A nanobody against Immunity protein 10

The site on this bacterial protein posed a problem of mixed chemistry. Its strands displayed tyrosines and aliphatic side chains beside a glutamate and glutamines, while the surrounding loops were rich in aspartate. A binder had to cover the nonpolar patches without leaving the polar groups short of partners.

The target sequence was: MAKVNFKANVSHASKNSKDNYYMVGFANDKYDVDNYILFQKPITLRTDDDPDADINGLYAECNGDQCYNQVKKIIMTNGKFEIEVSDSLITVDISNIKLNKRIIGYMKEIFGDLLELKLTKEIVNKA

The starting nanobody was: DVQLQASGGGSVQAGGSLRLSCVASQNIDFSNLAGWYRQVPGSQRERVALIFFFGIGVAGSVEGRFTISRDNAKNSIYLQMNNLKPEDSAVYYCRAQKRSWYWGQGTQVTVSS

A model of the two together, with the target as the first chain:
Amino acid sequence: MAKVNFKANVSHASKNSKDNYYMVGFANDKYDVDNYILFQKPITLRTDDDPDADINGLYAECNGDQCYNQVKKIIMTNGKFEIEVSDSLITVDISNIKLNKRIIGYMKEIFGDLLELKLTKEIVNKA
Amino acid sequence: DVQLQASGGGSVQAGGSLRLSCVASQNIDFSNLAGWYRQVPGSQRERVALIFFFGIGVAGSVEGRFTISRDNAKNSIYLQMNNLKPEDSAVYYCRAQKRSWYWGQGTQVTVSS
Repeated sequence: MAKVNFKANVSHASKNSKDNYYMVGFANDKYDVDNYILFQKPITLRTDDDPDADINGLYAECNGDQCYNQVKKIIMTNGKFEIEVSDSLITVDISNIKLNKRIIGYMKEIFGDLLELKLTKEIVNKA
Repeated sequence: DVQLQASGGGSVQAGGSLRLSCVASQNIDFSNLAGWYRQVPGSQRERVALIFFFGIGVAGSVEGRFTISRDNAKNSIYLQMNNLKPEDSAVYYCRAQKRSWYWGQGTQVTVSS
């Protein structure tokens, strides 16, 4: 996955129960997307699913480059979202994004222990 | 096990138009992330147009000439290509994302001077 830095003006978080995944994403613009990053993780695994298989893991995509289970660490502050993925560092300026409990909650579902929140008083231990 | 079938390619003179179609079968749809990419031999596959649940992005080189659209009832996406140029000649691939990435086989577009 290539090294990328961009400023986000759009965010998304959702739970798709029908298709069995959580999703979080950021993009530079709603109408003229040049840069984006998105993540998906299964809500539950089927009985015969291999939890280590790529399709059952943490999906990440940035600007068309995709990987499974390659996210090593996520650090989020009030203005910055940093992703260590494979051998690359991706930095998203999220200073224009209003983080809320829903977005943070879905990030916790997707990233689990990979996520380190360094937010103000609304962070980490409020849930 | 899911197939994306791209079609609508062909040969056309510069200034002409083509409309590419991509239909998904089975349990794949285009409601999340979908789009069109293209590749010239010896080059990396490049993004042409994407359609997201939160936006649309079109590559600068084709802005104003290419339009992506989606028809959920027909489980299809389209790429309307107008004012085609020789540098638009490539294999065009459709792509859909649903917990995984699926690629079409590709359809050749050839634009002659």

Numbering runs sequentially along each chain, without an antibody scheme. Every structure and binding outcome here came from prediction, and nothing was measured. Each design mutated the template, meaning the best nanobody so far, and was compared with it.

The first design made Q97T and K98N in CDR3. Q97 had hydrogen-bonded to target Q40 and rested on Y59, while K98 formed a salt bridge with target D19. Predicted affinity decreased, and the template stayed. The complex could not be modelled reliably, but shorter, neutral side chains may have fallen short of those partners.

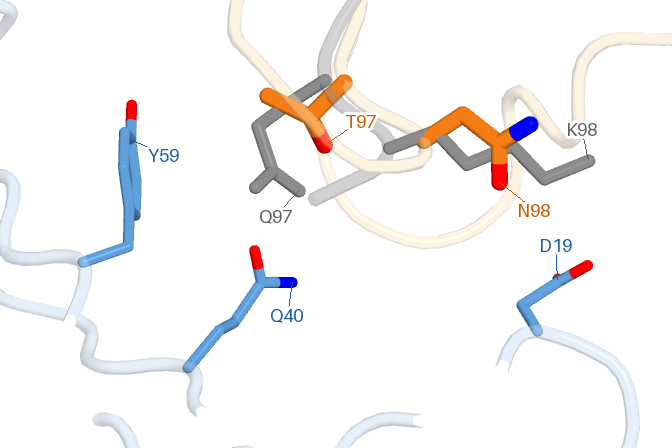
Q97T and K98N overlaid on the template's pose near target D19, Q40 and Y59, with old side chains gray, new ones orange and target residues blue. These views use one predicted model apiece and draw its polar contacts as dashes; some don't hold up in repeat predictions, and the text doesn't count them.

Next came G55E in CDR2 and R95K in CDR3. G55 had grazed target K30 and V33, and R95 had paired with target E61 and hydrogen-bonded to Q66. The result was a predicted loss, with no dependable binding geometry, and neither was kept. Lysine retains the charge but may not span two partners as arginine's guanidinium can.

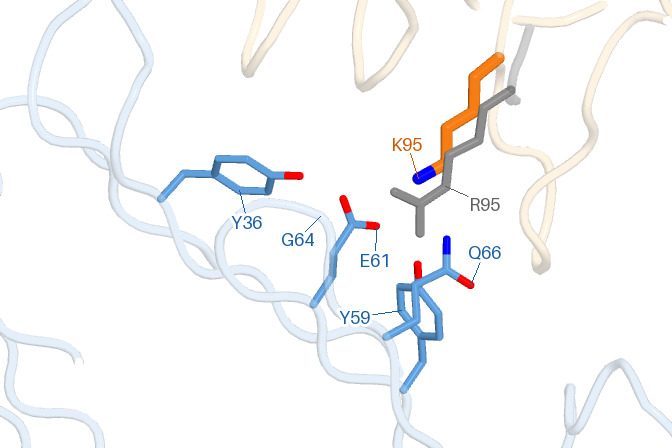
R95K near target Y59, E61 and Q66.

N32Q, F52Y and S100G touched all three CDRs. N32 had hydrogen-bonded to target Y21, F52 lay against target V33 and Y36, and S100 hydrogen-bonded to target Y68. This design was predicted to bind far more weakly and was dropped. Its placement was too uncertain to blame any single mutation.

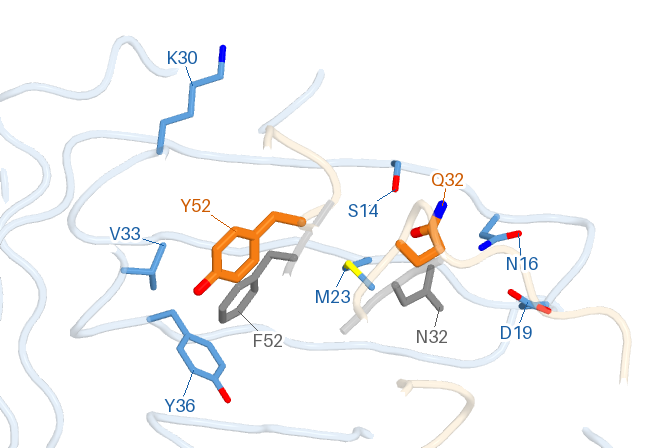
N32Q and F52Y among target D19, M23, V33 and Y36.

L33I in CDR1 accompanied F54V in CDR2. L33 had leaned on target Y36, and F54 on target V10, H12 and A27. Predicted affinity increased, and this became the template. The nanobody shifted: I33 reached target L38 as well as Y36, V54 settled against target K30 and Y31, and F52 exchanged target V33 for V10 and G25. The β-branched side chains may have allowed a closer fit, though their contributions were not separated.

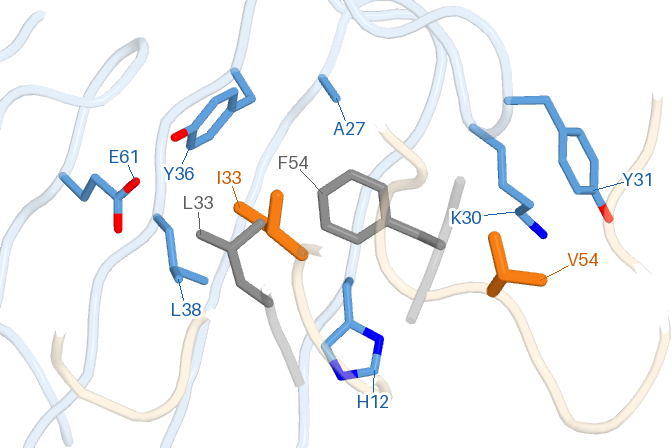
F54V and L33I with target K30, Y31, Y36 and L38.

The following design carried D29Y, F52Q and W101R. Binder D29 had sat near the like charge of target D19. F52 covered target V10, G25 to A27 and Y36, and CDR3's W101 lay on target E61 and G64, hydrogen-bonding to the glutamate. A large predicted loss ruled it out. No credible complex emerged, and any relief of repulsion may have been outweighed by replacing two interface aromatics with polar residues.

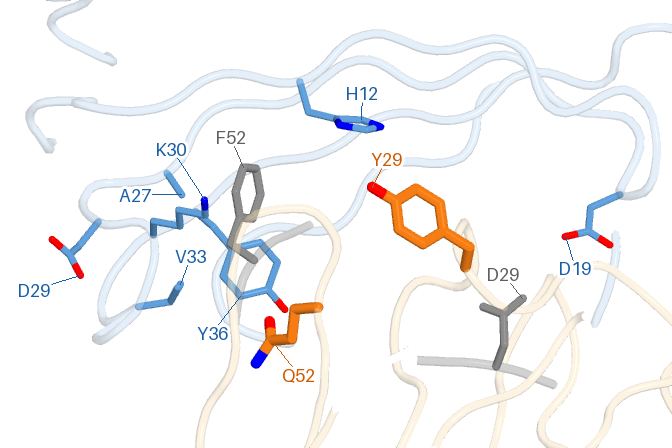
F52Q and D29Y near target D19, A27 and Y36.

K98H and R99F altered CDR3. K98 had held its salt bridge to target D19, while R99 stretched along target Y21, Q40, P42 and I55 and hydrogen-bonded to the backbone of target I55 and G57. The pair was predicted to impair binding severely and was set aside. The binding mode was unresolved, so the contacts offered no explanation.

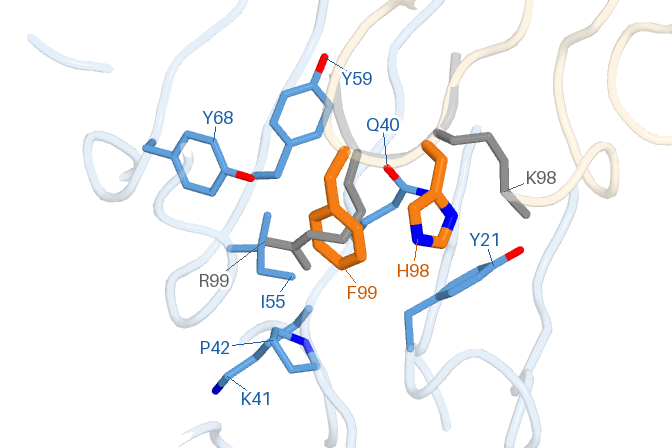
R99F and K98H beside target Y21, Q40, P42 and I55.

K98H and R99F were then combined with W101A, removing the indole that had rested on target E61 and G64. This design was predicted to bind more tightly than the template and replaced it. H98 stayed against target D19 without a salt bridge, F99 contacted target Y21, Q40, P42 and R46, and the A101 backbone hydrogen-bonded to target Q66. Only W101A distinguished this from the previous design, so it made the difference in this background, perhaps by giving the altered loop room to settle.

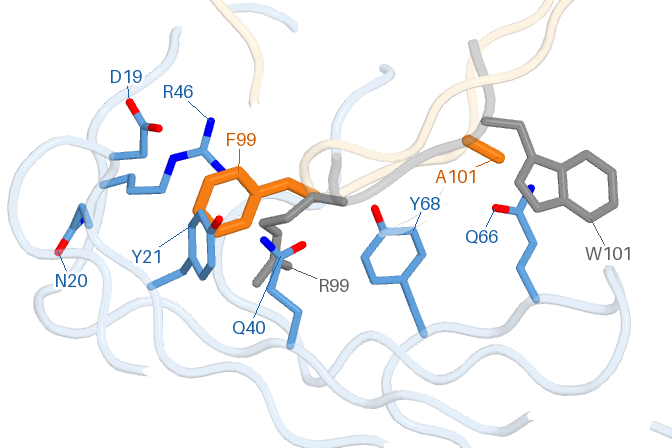
R99F and W101A with target Y21, Q40, R46 and Q66.

R95L and S100D followed. R95 had formed the salt bridge to target E61, and the S100 backbone had hydrogen-bonded to target Y68. Predicted affinity decreased sharply, and both were discarded. No trustworthy structure resulted, but losing a cation and adding an anion plausibly suited this acidic surface poorly.

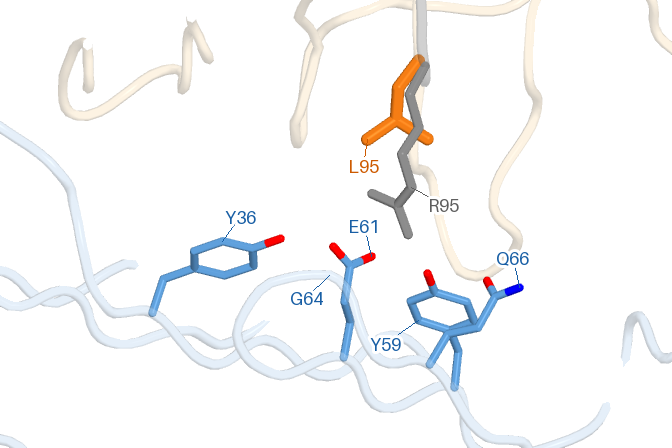
R95L overlaid on the template's pose near target Y59, E61 and Q66.

In CDR2, F52R and F53Y replaced neighbouring phenylalanines. F52 had covered target G25 to A27, V33 and Y36, and F53 had met target H12 and M23. The predicted loss was large, leaving the template in place. Although the docking was uncertain, a charge and a hydroxyl may have been costly to bury on this largely nonpolar patch.

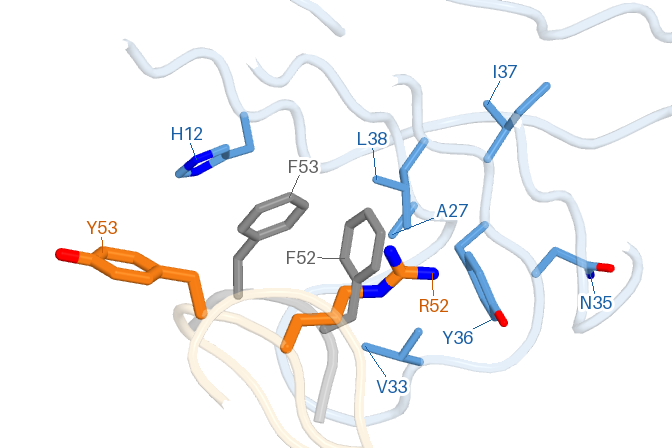
F52R and F53Y overlaid on the template's pose near target H12, A27, V33 and Y36.

F52E was paired with F99Y, changing the ring on that same patch and the ring against target Y21, Q40, P42 and R46. Binding was predicted to be much weaker, and the design was abandoned. It had no well-defined position on the target. Burying a carboxylate was a possible cause, though the added hydroxyl could not be excluded.

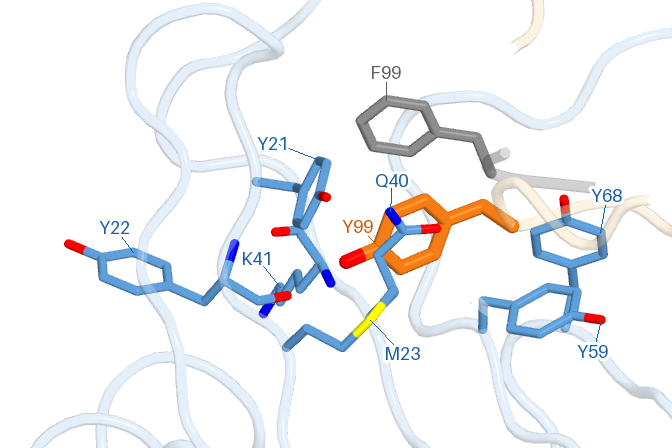
F99Y overlaid on the template's pose near target Y21, Q40 and Y68.

F52W and F99S enlarged the ring beside target Y36 and removed the one beside target Y21. The template survived, as predicted affinity fell steeply. Without a reliable model, crowding by tryptophan and lost packing at serine both remained possible reasons.

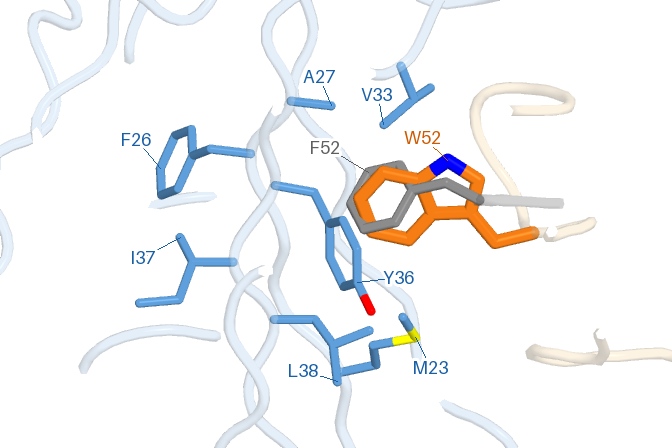
F52W among target F26, A27, V33 and Y36.

N32R and L50F each added bulk. N32 had hydrogen-bonded to target Y21 and touched M23, while CDR2's L50 nestled against target V33 and Y36. They were predicted to impair binding greatly and were not retained. The complex was poorly defined, perhaps because one or both side chains were too large.

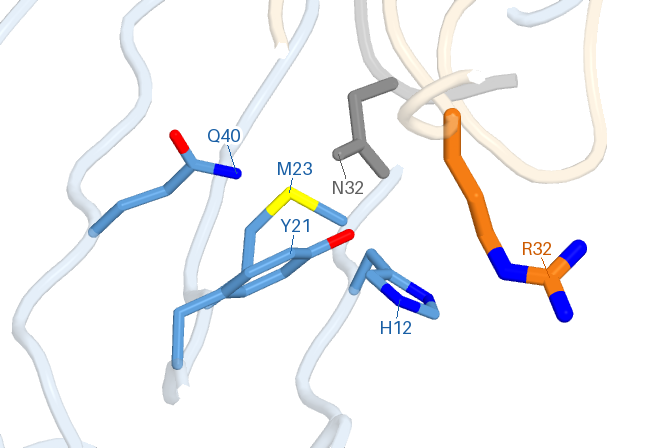
N32R near target H12, Y21 and M23.

N27T in CDR1 came with F99R, which restored the original arginine. N27 had only brushed target K18, and F99 had lain against target Y21, Q40, P42 and R46. A predicted gain made this the new template. T27 had no persistent target contact, while R99 lay along target D19 and Y21 and hydrogen-bonded to the D19 backbone. That bond may have helped despite the nearby positive charge of target R46, but an indirect effect of T27 remained possible.

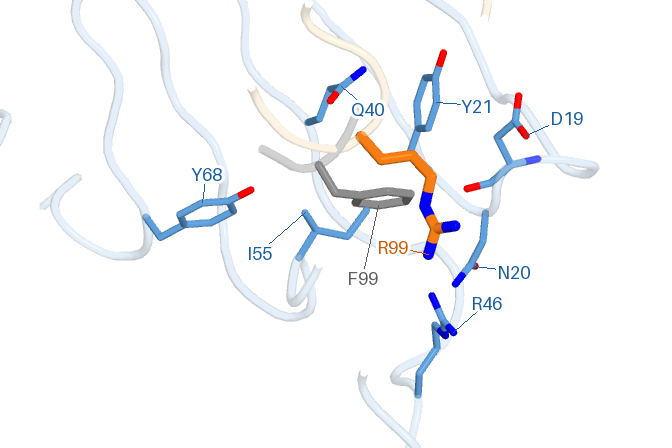
F99R with target D19, Y21 and R46.

S31K and I33V both lay in CDR1. S31 had made no lasting target contact, whereas I33 touched target Y36, L38 and E61. Predicted affinity was essentially unchanged, so the template stood. K31 found no steady partner and V33 of the binder kept only target Y36, suggesting that isoleucine's extra reach mattered little here.

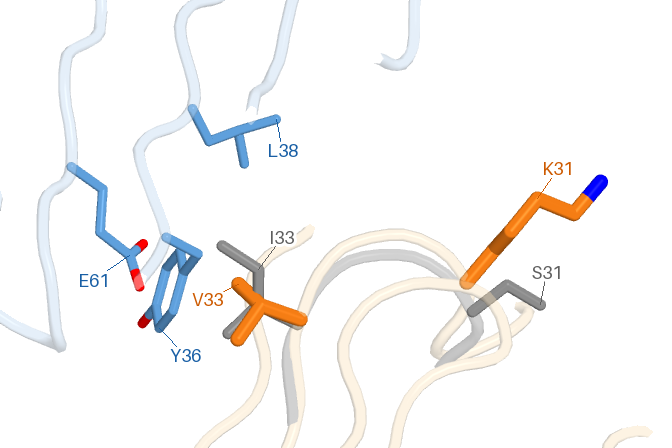
I33V and S31K with target Y36, L38 and E61.

G55E returned, now with R99Q. G55 had shared a backbone hydrogen bond with target K30, and R99 had engaged target D19 and Y21. Predicted binding held about level, and neither was adopted. E55 contacted target V10, K30 and V33 and hydrogen-bonded to H12, while Q99 preserved the D19 and Y21 contacts. Position 99 apparently did not need a charge. The tolerance of G55E also cast suspicion on R95K in the earlier pairing, although the template had since changed.

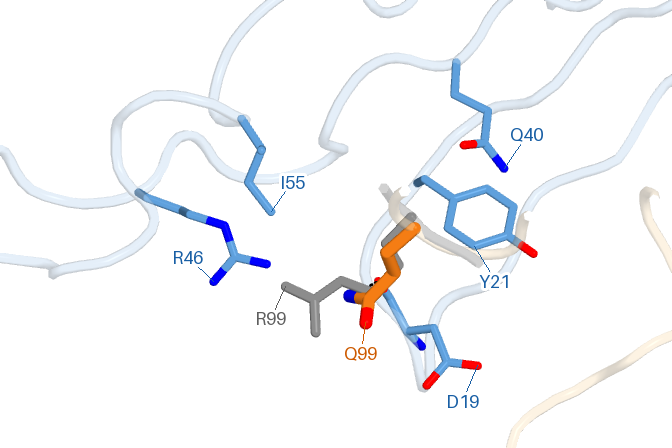
R99Q beside target D19, Y21 and R46.

I33V was next combined with Q97S. I33 had touched target Y36, L38 and E61, and Q97 had hydrogen-bonded to target Q40 while resting on Y59. The design was rejected with a large predicted loss. Binder V33 kept target Y36 and L38, but S97 hydrogen-bonded to target E61 in place of its old partners, and binder I56 lost its backbone bond to target V33. Since I33V had been tolerated alongside S31K, shortening Q97 was the likelier cause.

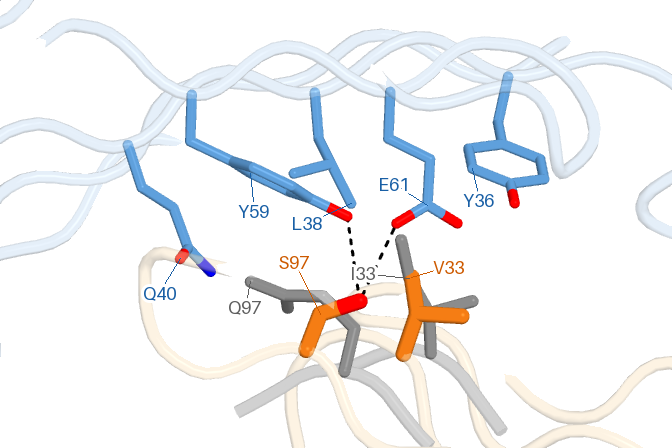
I33V and Q97S among target Y36, Q40, Y59 and E61.

L50S and R99K changed the leucine against target V33 and Y36 and the arginine along target D19 and Y21. Predicted affinity decreased greatly, and the template was retained. S50 lost steady contact with the target, while K99 kept target Y21 and traded D19 for a salt bridge with target D52. The new ion pair apparently could not offset the lost leucine packing or D19 contact.

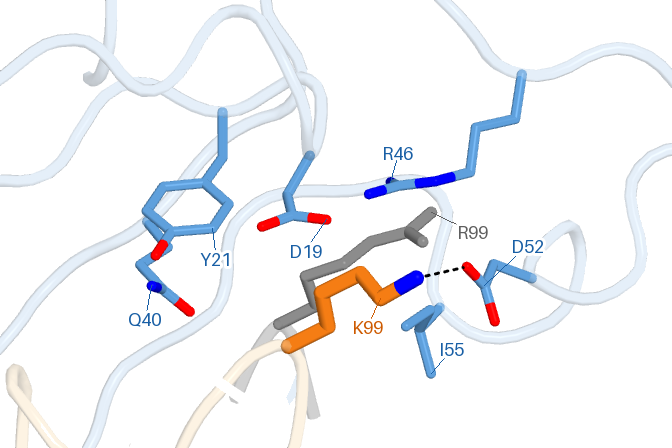
R99K near target D19, Y21 and D52.

F52T and G57S both altered CDR2. F52 had covered target F26, A27, V33 and Y36, while G57 had just skimmed target V33. There was no appreciable predicted change, and the template remained. T52 hardly reached target V33, but S57 lay against that residue and hydrogen-bonded to its backbone. This may have compensated for the missing ring, which was evidently dispensable in this combination.

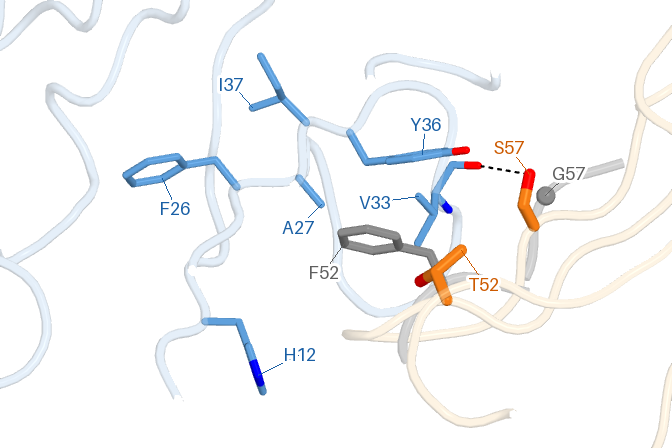
F52T and G57S near target F26, A27, V33 and Y36.

The best design overall carried N27T, L33I, F54V, K98H and W101A, with R99 restored. It was predicted to bind far more tightly than the starting nanobody, through a confidently modelled interface.

Its sequence was: DVQLQASGGGSVQAGGSLRLSCVASQTIDFSNIAGWYRQVPGSQRERVALIFFVGIGVAGSVEGRFTISRDNAKNSIYLQMNNLKPEDSAVYYCRAQHRSAYWGQGTQVTVSS

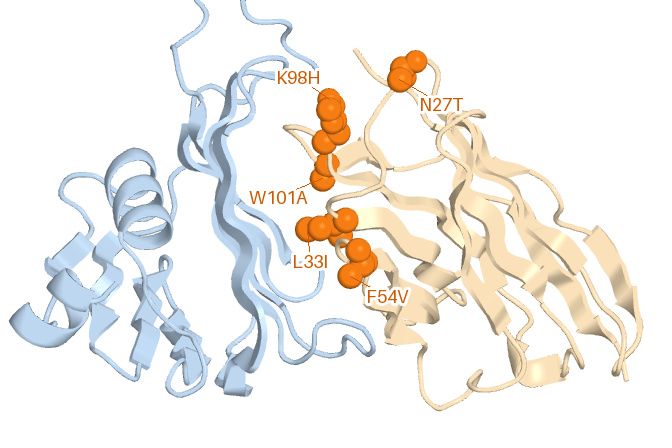
The final complex, with the target pale blue, the binder pale orange and side chains that differ from the start as orange spheres.

The predictions favored nonpolar cover around target V33, Y36, L38 and M23, supplied by a β-branched residue at binder position 33, leucine at 50 and phenylalanines at 52 and 53. Beside these, V54 met target K30 and Y31, the G55 and I56 backbone paired with the same loop, and framework R47 bound target D34. The polar side was best served by asparagine at 32 for target Y21, arginine at 95 for E61 and Q66, glutamine at 97 for Q40 and Y59, and serine at 100 for Y68. Arginine or glutamine at 99 suited target D19 and Y21, and alanine at 101 was favored alongside H98.

The predictions argued against replacing R95, shortening Q97, moving away from leucine at 50, or putting charge or extra bulk at 52, where threonine was tolerated together with S57. Because these mutations came in combinations, each warning remained an inference.